User: The target is KdsC, a bacterial 3-deoxy-D-manno-octulosonate 8-phosphate phosphatase, and the design is a 72-residue minibinder.

Target sequence: MEISKRLSDKARQVKVLLLDVDGVLTDGRITYNDRGEEIKSFHVRDGLGIKLLQRCGIEVAILTSRISEALLHRCRELKIETVLQGMEPKLAAYEWLLRNRGLVDSQVAYIGDDWVDIQILKRAGLPVAVKNADKRVMAYVDYVTQLDGGQGAVREVCELILEAKGLKKKALAAFT

Starting binder: RPTVEEQYDSFLEMVEEIAGEPVEPSDIRLDEIRLASSSGSSSSDDDYLYFELSAEVDGRDFRRAFSVPRDQ

Predicted structure:
Amino acid sequence: MEISKRLSDKARQVKVLLLDVDGVLTDGRITYNDRGEEIKSFHVRDGLGIKLLQRCGIEVAILTSRISEALLHRCRELKIETVLQGMEPKLAAYEWLLRNRGLVDSQVAYIGDDWVDIQILKRAGLPVAVKNADKRVMAYVDYVTQLDGGQGAVREVCELILEAKGLKKKALAAFT
Amino acid sequence: RPTVEEQYDSFLEMVEEIAGEPVEPSDIRLDEIRLASSSGSSSSDDDYLYFELSAEVDGRDFRRAFSVPRDQ
Repeated sequence: MEISKRLSDKARQVKVLLLDVDGVLTDGRITYNDRGEEIKSFHVRDGLGIKLLQRCGIEVAILTSRISEALLHRCRELKIETVLQGMEPKLAAYEWLLRNRGLVDSQVAYIGDDWVDIQILKRAGLPVAVKNADKRVMAYVDYVTQLDGGQGAVREVCELILEAKGLKKKALAAFT
Repeated sequence: RPTVEEQYDSFLEMVEEIAGEPVEPSDIRLDEIRLASSSGSSSSDDDYLYFELSAEVDGRDFRRAFSVPRDQ
């Protein structure tokens, strides 16, 4: 992966990767069973990417306006320590999180896919859109993934951050 | 590293700020989240408890999940 000096400098400062769920960790479909229970499908490669960041001391957190029990099961198994659900407006929750953690905008990477993400994308130090994000979102990001949401886009961003920090060899070493 | 009580207090503050309404203790629930049929291959499952705080305020649902060390 080749990245510009500007993008690399921004990714190097990241202490938290903040993720939307639907359309980012998932492919954007909302699936219900016959009892009205929501089903979500997550990509396993994103899971490893998240674990690699965590092992390198980079936090991964979730911010979503929806509520899903399926999400909690995935987050528990990945040991994601901050999961904010039912958060609307998202910007208010973003600002609270930064204050709660003593962070500034330049230390946050955010991945979004739709109009509701624009206010956070304008603030975050590393704003990212997934490949299949809404076209309007592209104007507010520094990086567009080569992979779609739910198809490994989050893994791609995890690797970008690790590469920019010079941590990719360290992260891989546990597997070789 | 925040305790469960500190996580509760910060959640209450967050919900009051975002909702714009006072939050009563009776509006807040705390639940432990457990994995069904965990593989048992990860020792870190034994190291953490995973919780969810939830509140319903003015018809809106708020939730925050977090973990704490088992020996907190």

Where is the site?

Reply: It spans the target's T82–Q85 strand, nearby loops, and helices carrying E69, R76, W96 and R99. The binder's third strand pairs with the target strand, and its first helix lies against M87 and W96. All structures and binding effects here come from computation, not measurement.

User: What does D61H+S67R do to the binder?

Reply: The variant ranks worse. In the starting design, D61 rests against target I67 and S67 grazes target E81. With both mutations, no reliable binding arrangement emerges, so neither can be singled out.

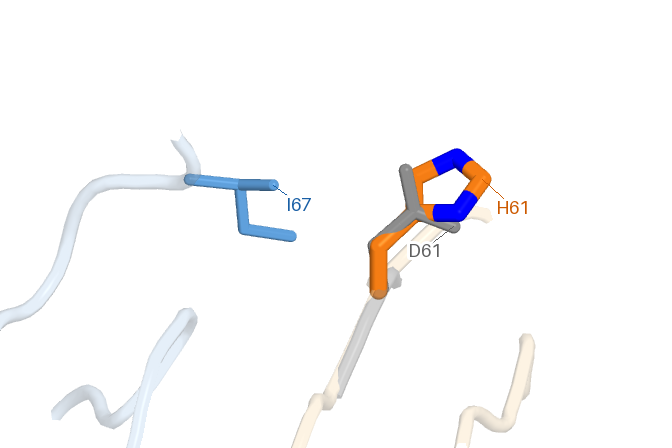
D61H near target I67, with the old side chain gray, the new one orange and target residues blue. In every panel, a dashed line is a polar contact in that particular model; a bond that most other predictions lack is treated as absent in the text.

User: And I18V+D31R?

Reply: This ranks better and becomes the running best. V18 keeps the contacts with target A92 and A93 and adds M87. D31 had no lasting partner, whereas R31 forms a salt bridge with target E69. Either mutation could account for the gain.

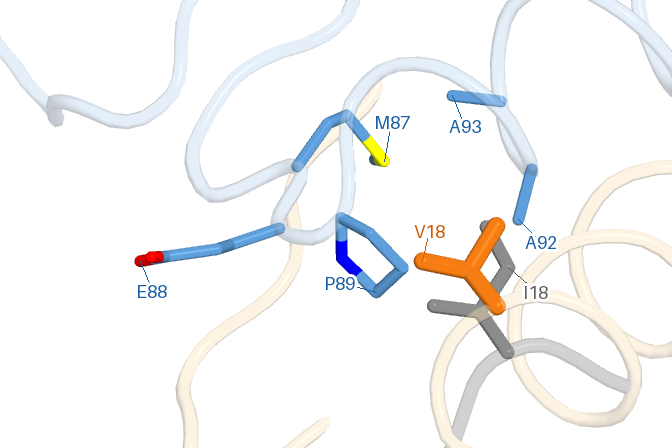
I18V beside target M87, A92 and A93.

User: What about E17L+R63M?

Reply: The modelled interface deteriorates sharply. L17 leans on target W96 but gives up the salt bridge to R99. M63 keeps the backbone hydrogen bond to target Q85 and the contact with I67, but loses the bridge to E69. Removing these charge pairs may contribute, as may binder I33 and S67 losing contacts.

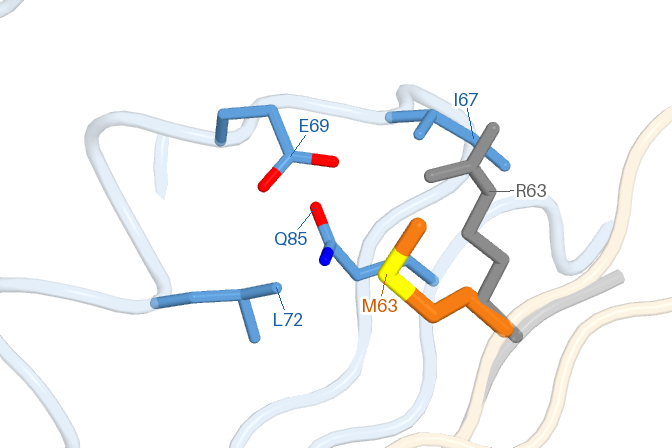
R63M among target I67, E69 and Q85.

User: How does L35F+F62K fare?

Reply: It is predicted to bind far worse, with no dependable placement. L35 had nestled against target H73 and R76, and F62 against M87. Lysine is a plausible misfit beside that nonpolar methionine, though the bulkier F35 could also be responsible.

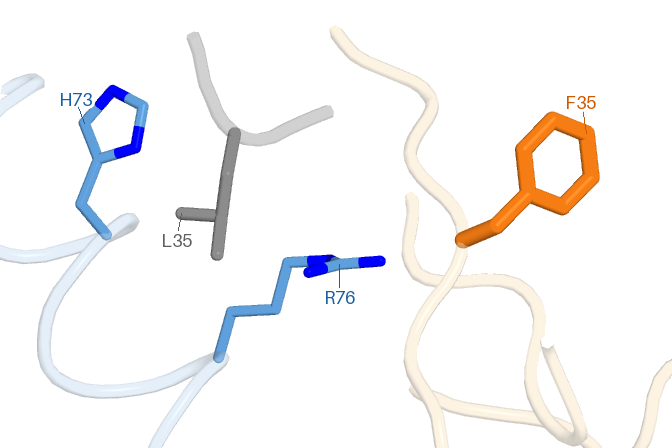
L35F with target H73 and R76.

User: And E52R?

Reply: It ranks far worse. E52 sat near the like-charged target E69, and R52 bridges to that residue and touches L72. However, binder R31 loses its own bridge to E69, and binder R64 leaves target W96. The arginines may be competing for one partner, so relieving a repulsion need not help overall.

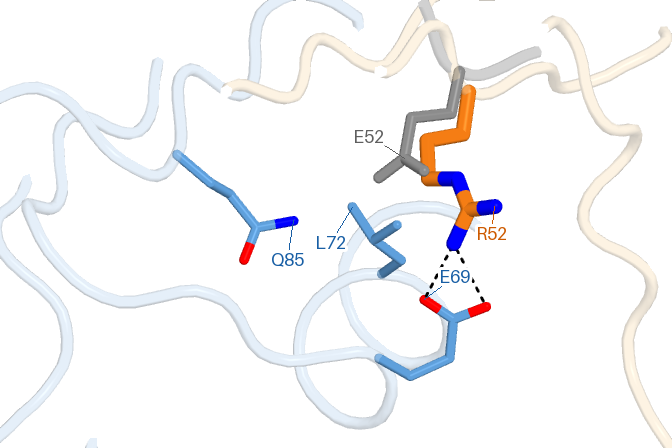
E52R near target E69 and L72.

User: What does E13V do?

Reply: The ranking is essentially unchanged, so the running best stays. E13 lay against target W96, while the shorter valine only brushes it, suggesting that this contact matters little.

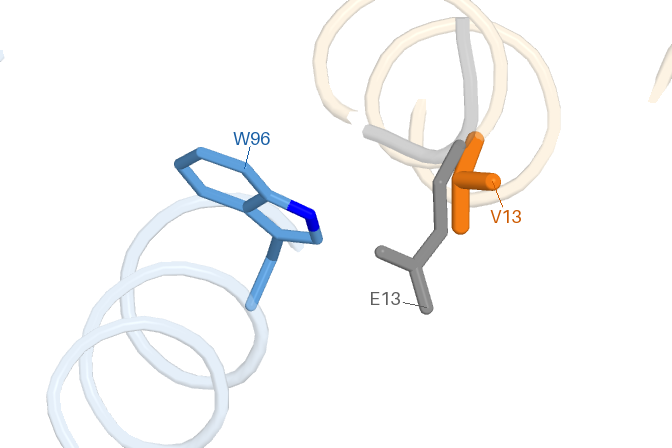
E13V beside target W96.

User: How about S44D+R63W?

Reply: The variant ranks far worse and has no convincing position on the target. S44 only skimmed target K79, while R63 engaged I67, E69 and Q85. Tryptophan cannot form the salt bridge and may be too bulky, but its effect is not separable from S44D.

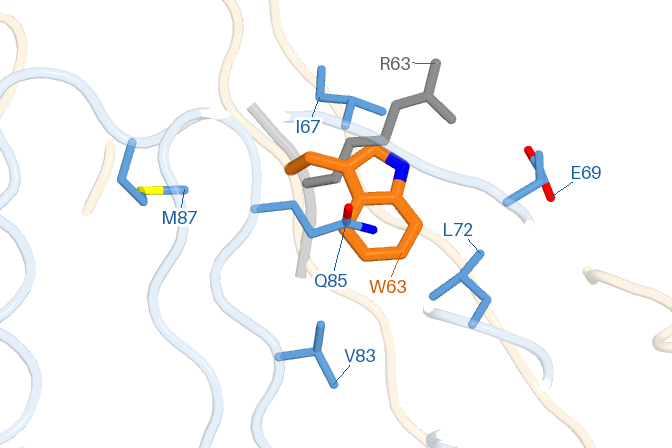
R63W among target I67, E69 and Q85.

User: And A36V+A65F?

Reply: The modelled interface deteriorates greatly. Position 36 makes no persistent target contact either way. F65 retains the backbone bond and contact with target V83 and also reaches L72, C75 and R76, while binder I33 loses L72. The ring may crowd out a neighbour, though A36V could contribute.

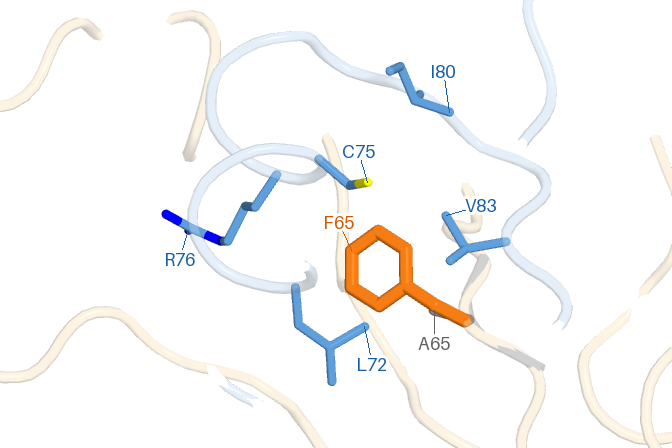
A65F among target L72, C75, R76 and V83.

User: What happens with R60A?

Reply: Predicted binding is far worse, and the binder's placement becomes uncertain. R60 hydrogen-bonded to the backbone of target E88, which alanine's side chain cannot do. As the only change, it suggests that this arginine is an anchor.

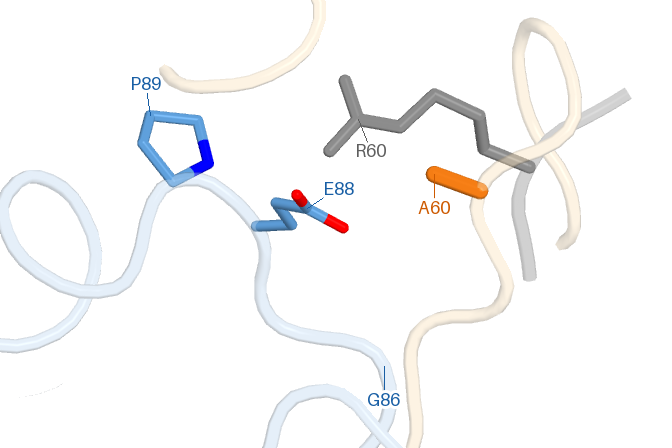
R60A near target G86, E88 and P89.

User: And M14A?

Reply: It ranks far worse, with no trustworthy complex. M14 filled the space among target L84, M87 and W96. Alanine is probably too small for this hydrophobic patch.

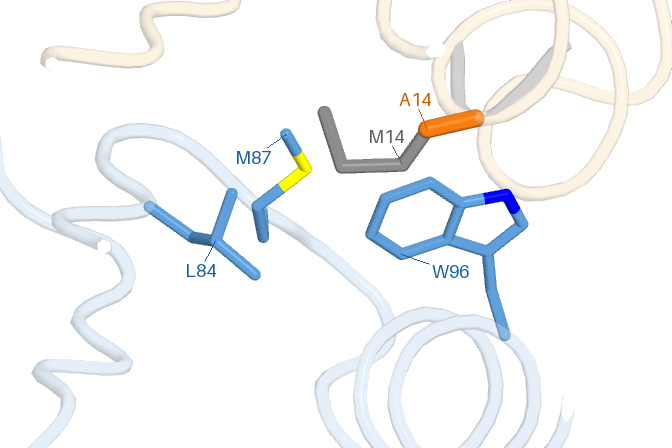
M14A facing target L84, M87 and W96.

User: What about E17F+A65R?

Reply: This is predicted to bind much worse, and no clear arrangement emerges. E17F removes the acid paired with target R99, while A65R puts a long, charged side chain where alanine sat against target V83. Either could be disruptive.

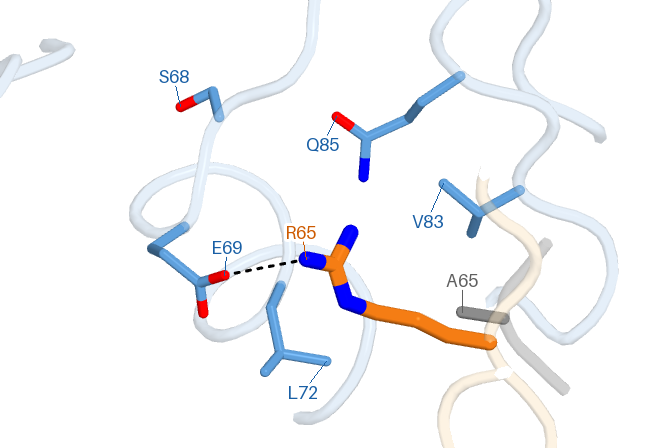
A65R near target E69, L72 and V83.

User: How does M14A+Y50W do?

Reply: It ranks far worse, without a reliable placement. Y50 lay against target C75 and R76 and hydrogen-bonded to the I80 backbone, using a hydroxyl that tryptophan lacks. Since M14A alone already does comparable damage, little can be concluded about Y50W.

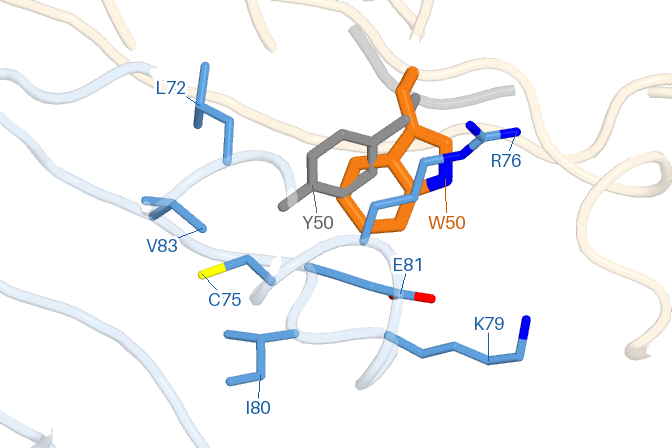
Y50W among target C75, R76 and I80.

User: And R31Y+R63W?

Reply: The modelled interface deteriorates severely, leaving the binder's position unresolved. Both arginines formed salt bridges with target E69, and neither aromatic can. Lost charge pairing and added bulk are both possible causes.

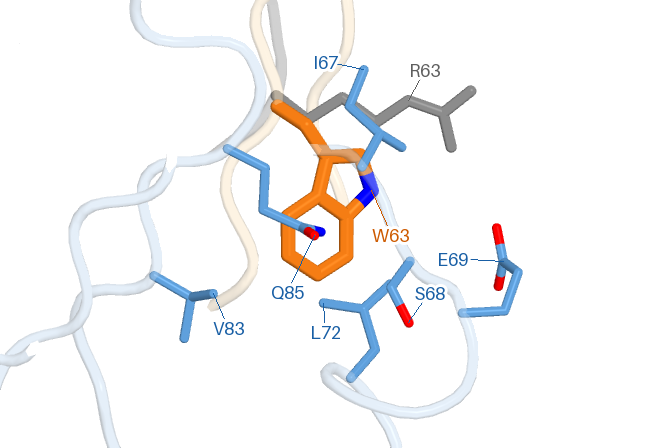
R63W with target I67, E69 and Q85.

User: What does M14L do?

Reply: It is predicted to bind better and joins the running best. Leucine keeps target M87 and W96 and trades L84 for A93. Binder S10, V18 and L35 gain contacts with target W96, E88 and E77, respectively, although binder R1 loses its bridge to E81. Leucine seemingly supplies the bulk alanine lacks, in a shape that seats the helix better than methionine.

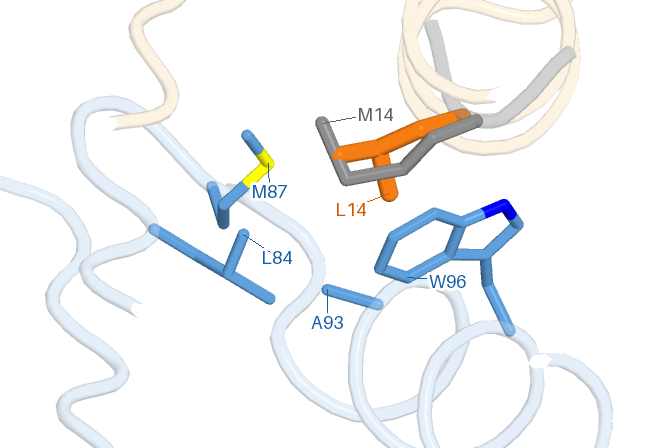
M14L among target L84, M87, A93 and W96.

User: How about E17D+D61T?

Reply: It ranks about level and is not kept. D17 still pairs with target R99, T61 still touches target I67, and binder R1 regains its bridge to E81. Preserving the contacts may explain the tolerance.

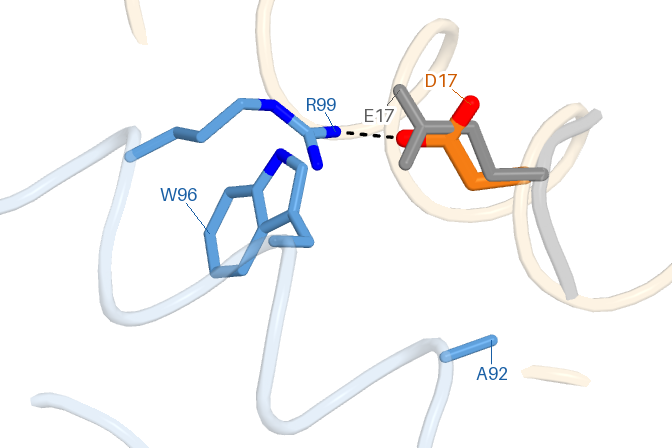
E17D near target W96 and R99.

User: And E13Q+L35I?

Reply: Predicted binding hardly changes, so the running best stands. Q13, like E13 here, only grazes target W96. I35 keeps target R76 but loses E77, and binder S67 slips off E81, apparently at little net cost.

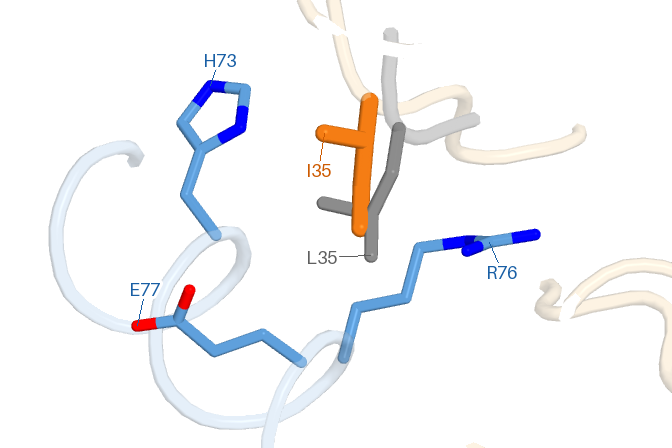
L35I beside target H73, R76 and E77.

User: What about R63S+R64Y?

Reply: The modelled interface improves, and both mutations are kept. S63 retains the backbone bond to target Q85 while giving up I67 and the E69 bridge, so that bridge is dispensable here. Y64 sits against target L84 and W96, as R64 did, but without a positive charge near target R101. Binder I33, Y50 and E52 gain contacts, though Y50 loses its bond to target I80. Relieved repulsion and aromatic packing may explain the gain, but neither mutation is isolated.

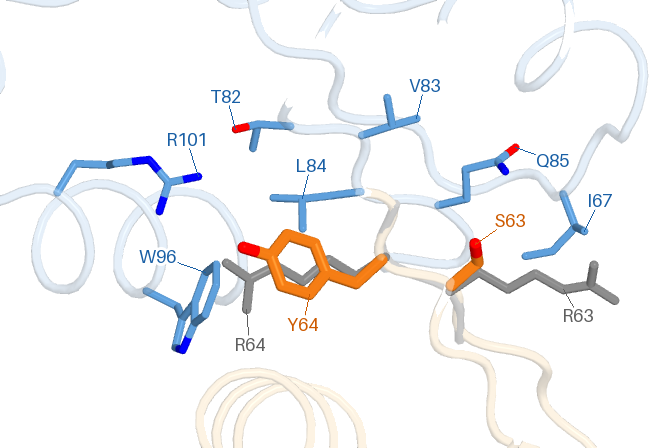
R63S+R64Y near target L84, Q85, W96 and R101.

User: Which design is best overall?

Reply: The one carrying M14L+I18V+D31R+R63S+R64Y. It ranks far better than the start, with a confidently predicted interface.

Final binder: RPTVEEQYDSFLELVEEVAGEPVEPSDIRLREIRLASSSGSSSSDDDYLYFELSAEVDGRDFSYAFSVPRDQ

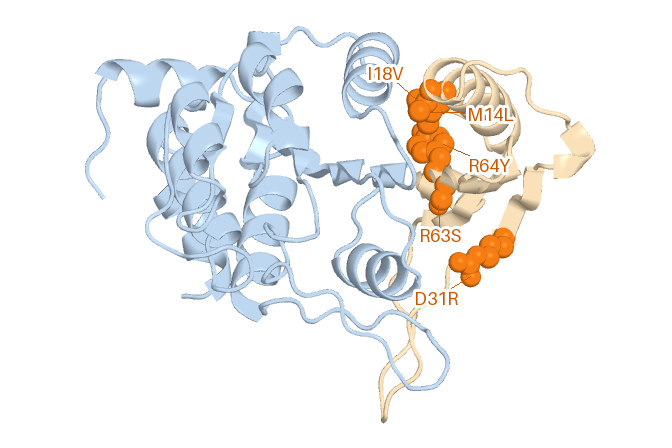
The final complex, with the target pale blue, the binder pale orange and side chains that differ from the start as orange spheres.

User: What does this target want from a binder?

Reply: The predictions favor backbone pairing of binder positions 63 and 65 with target Q85 and V83, alongside nonpolar cover for target L84, M87, A93 and W96. The best design provides that cover with L14, V18, F62 and Y64. Single mutations give the clearest guidance: leucine rather than alanine at 14, arginine retained at 60 to reach the target's E88 backbone, and no arginine at 52 while R31 pairs with target E69.

Evidence from paired mutations is less certain, but favors an acid at binder position 17 for target R99, arginine at 31, an uncharged aromatic at 64, and small side chains at 63 and 65. Position 13 tolerates change, and leucine or isoleucine serves at 35 against target R76. The predictions argue against tryptophan at 63, lysine at 62 and bulk at 65, even where it adds contacts.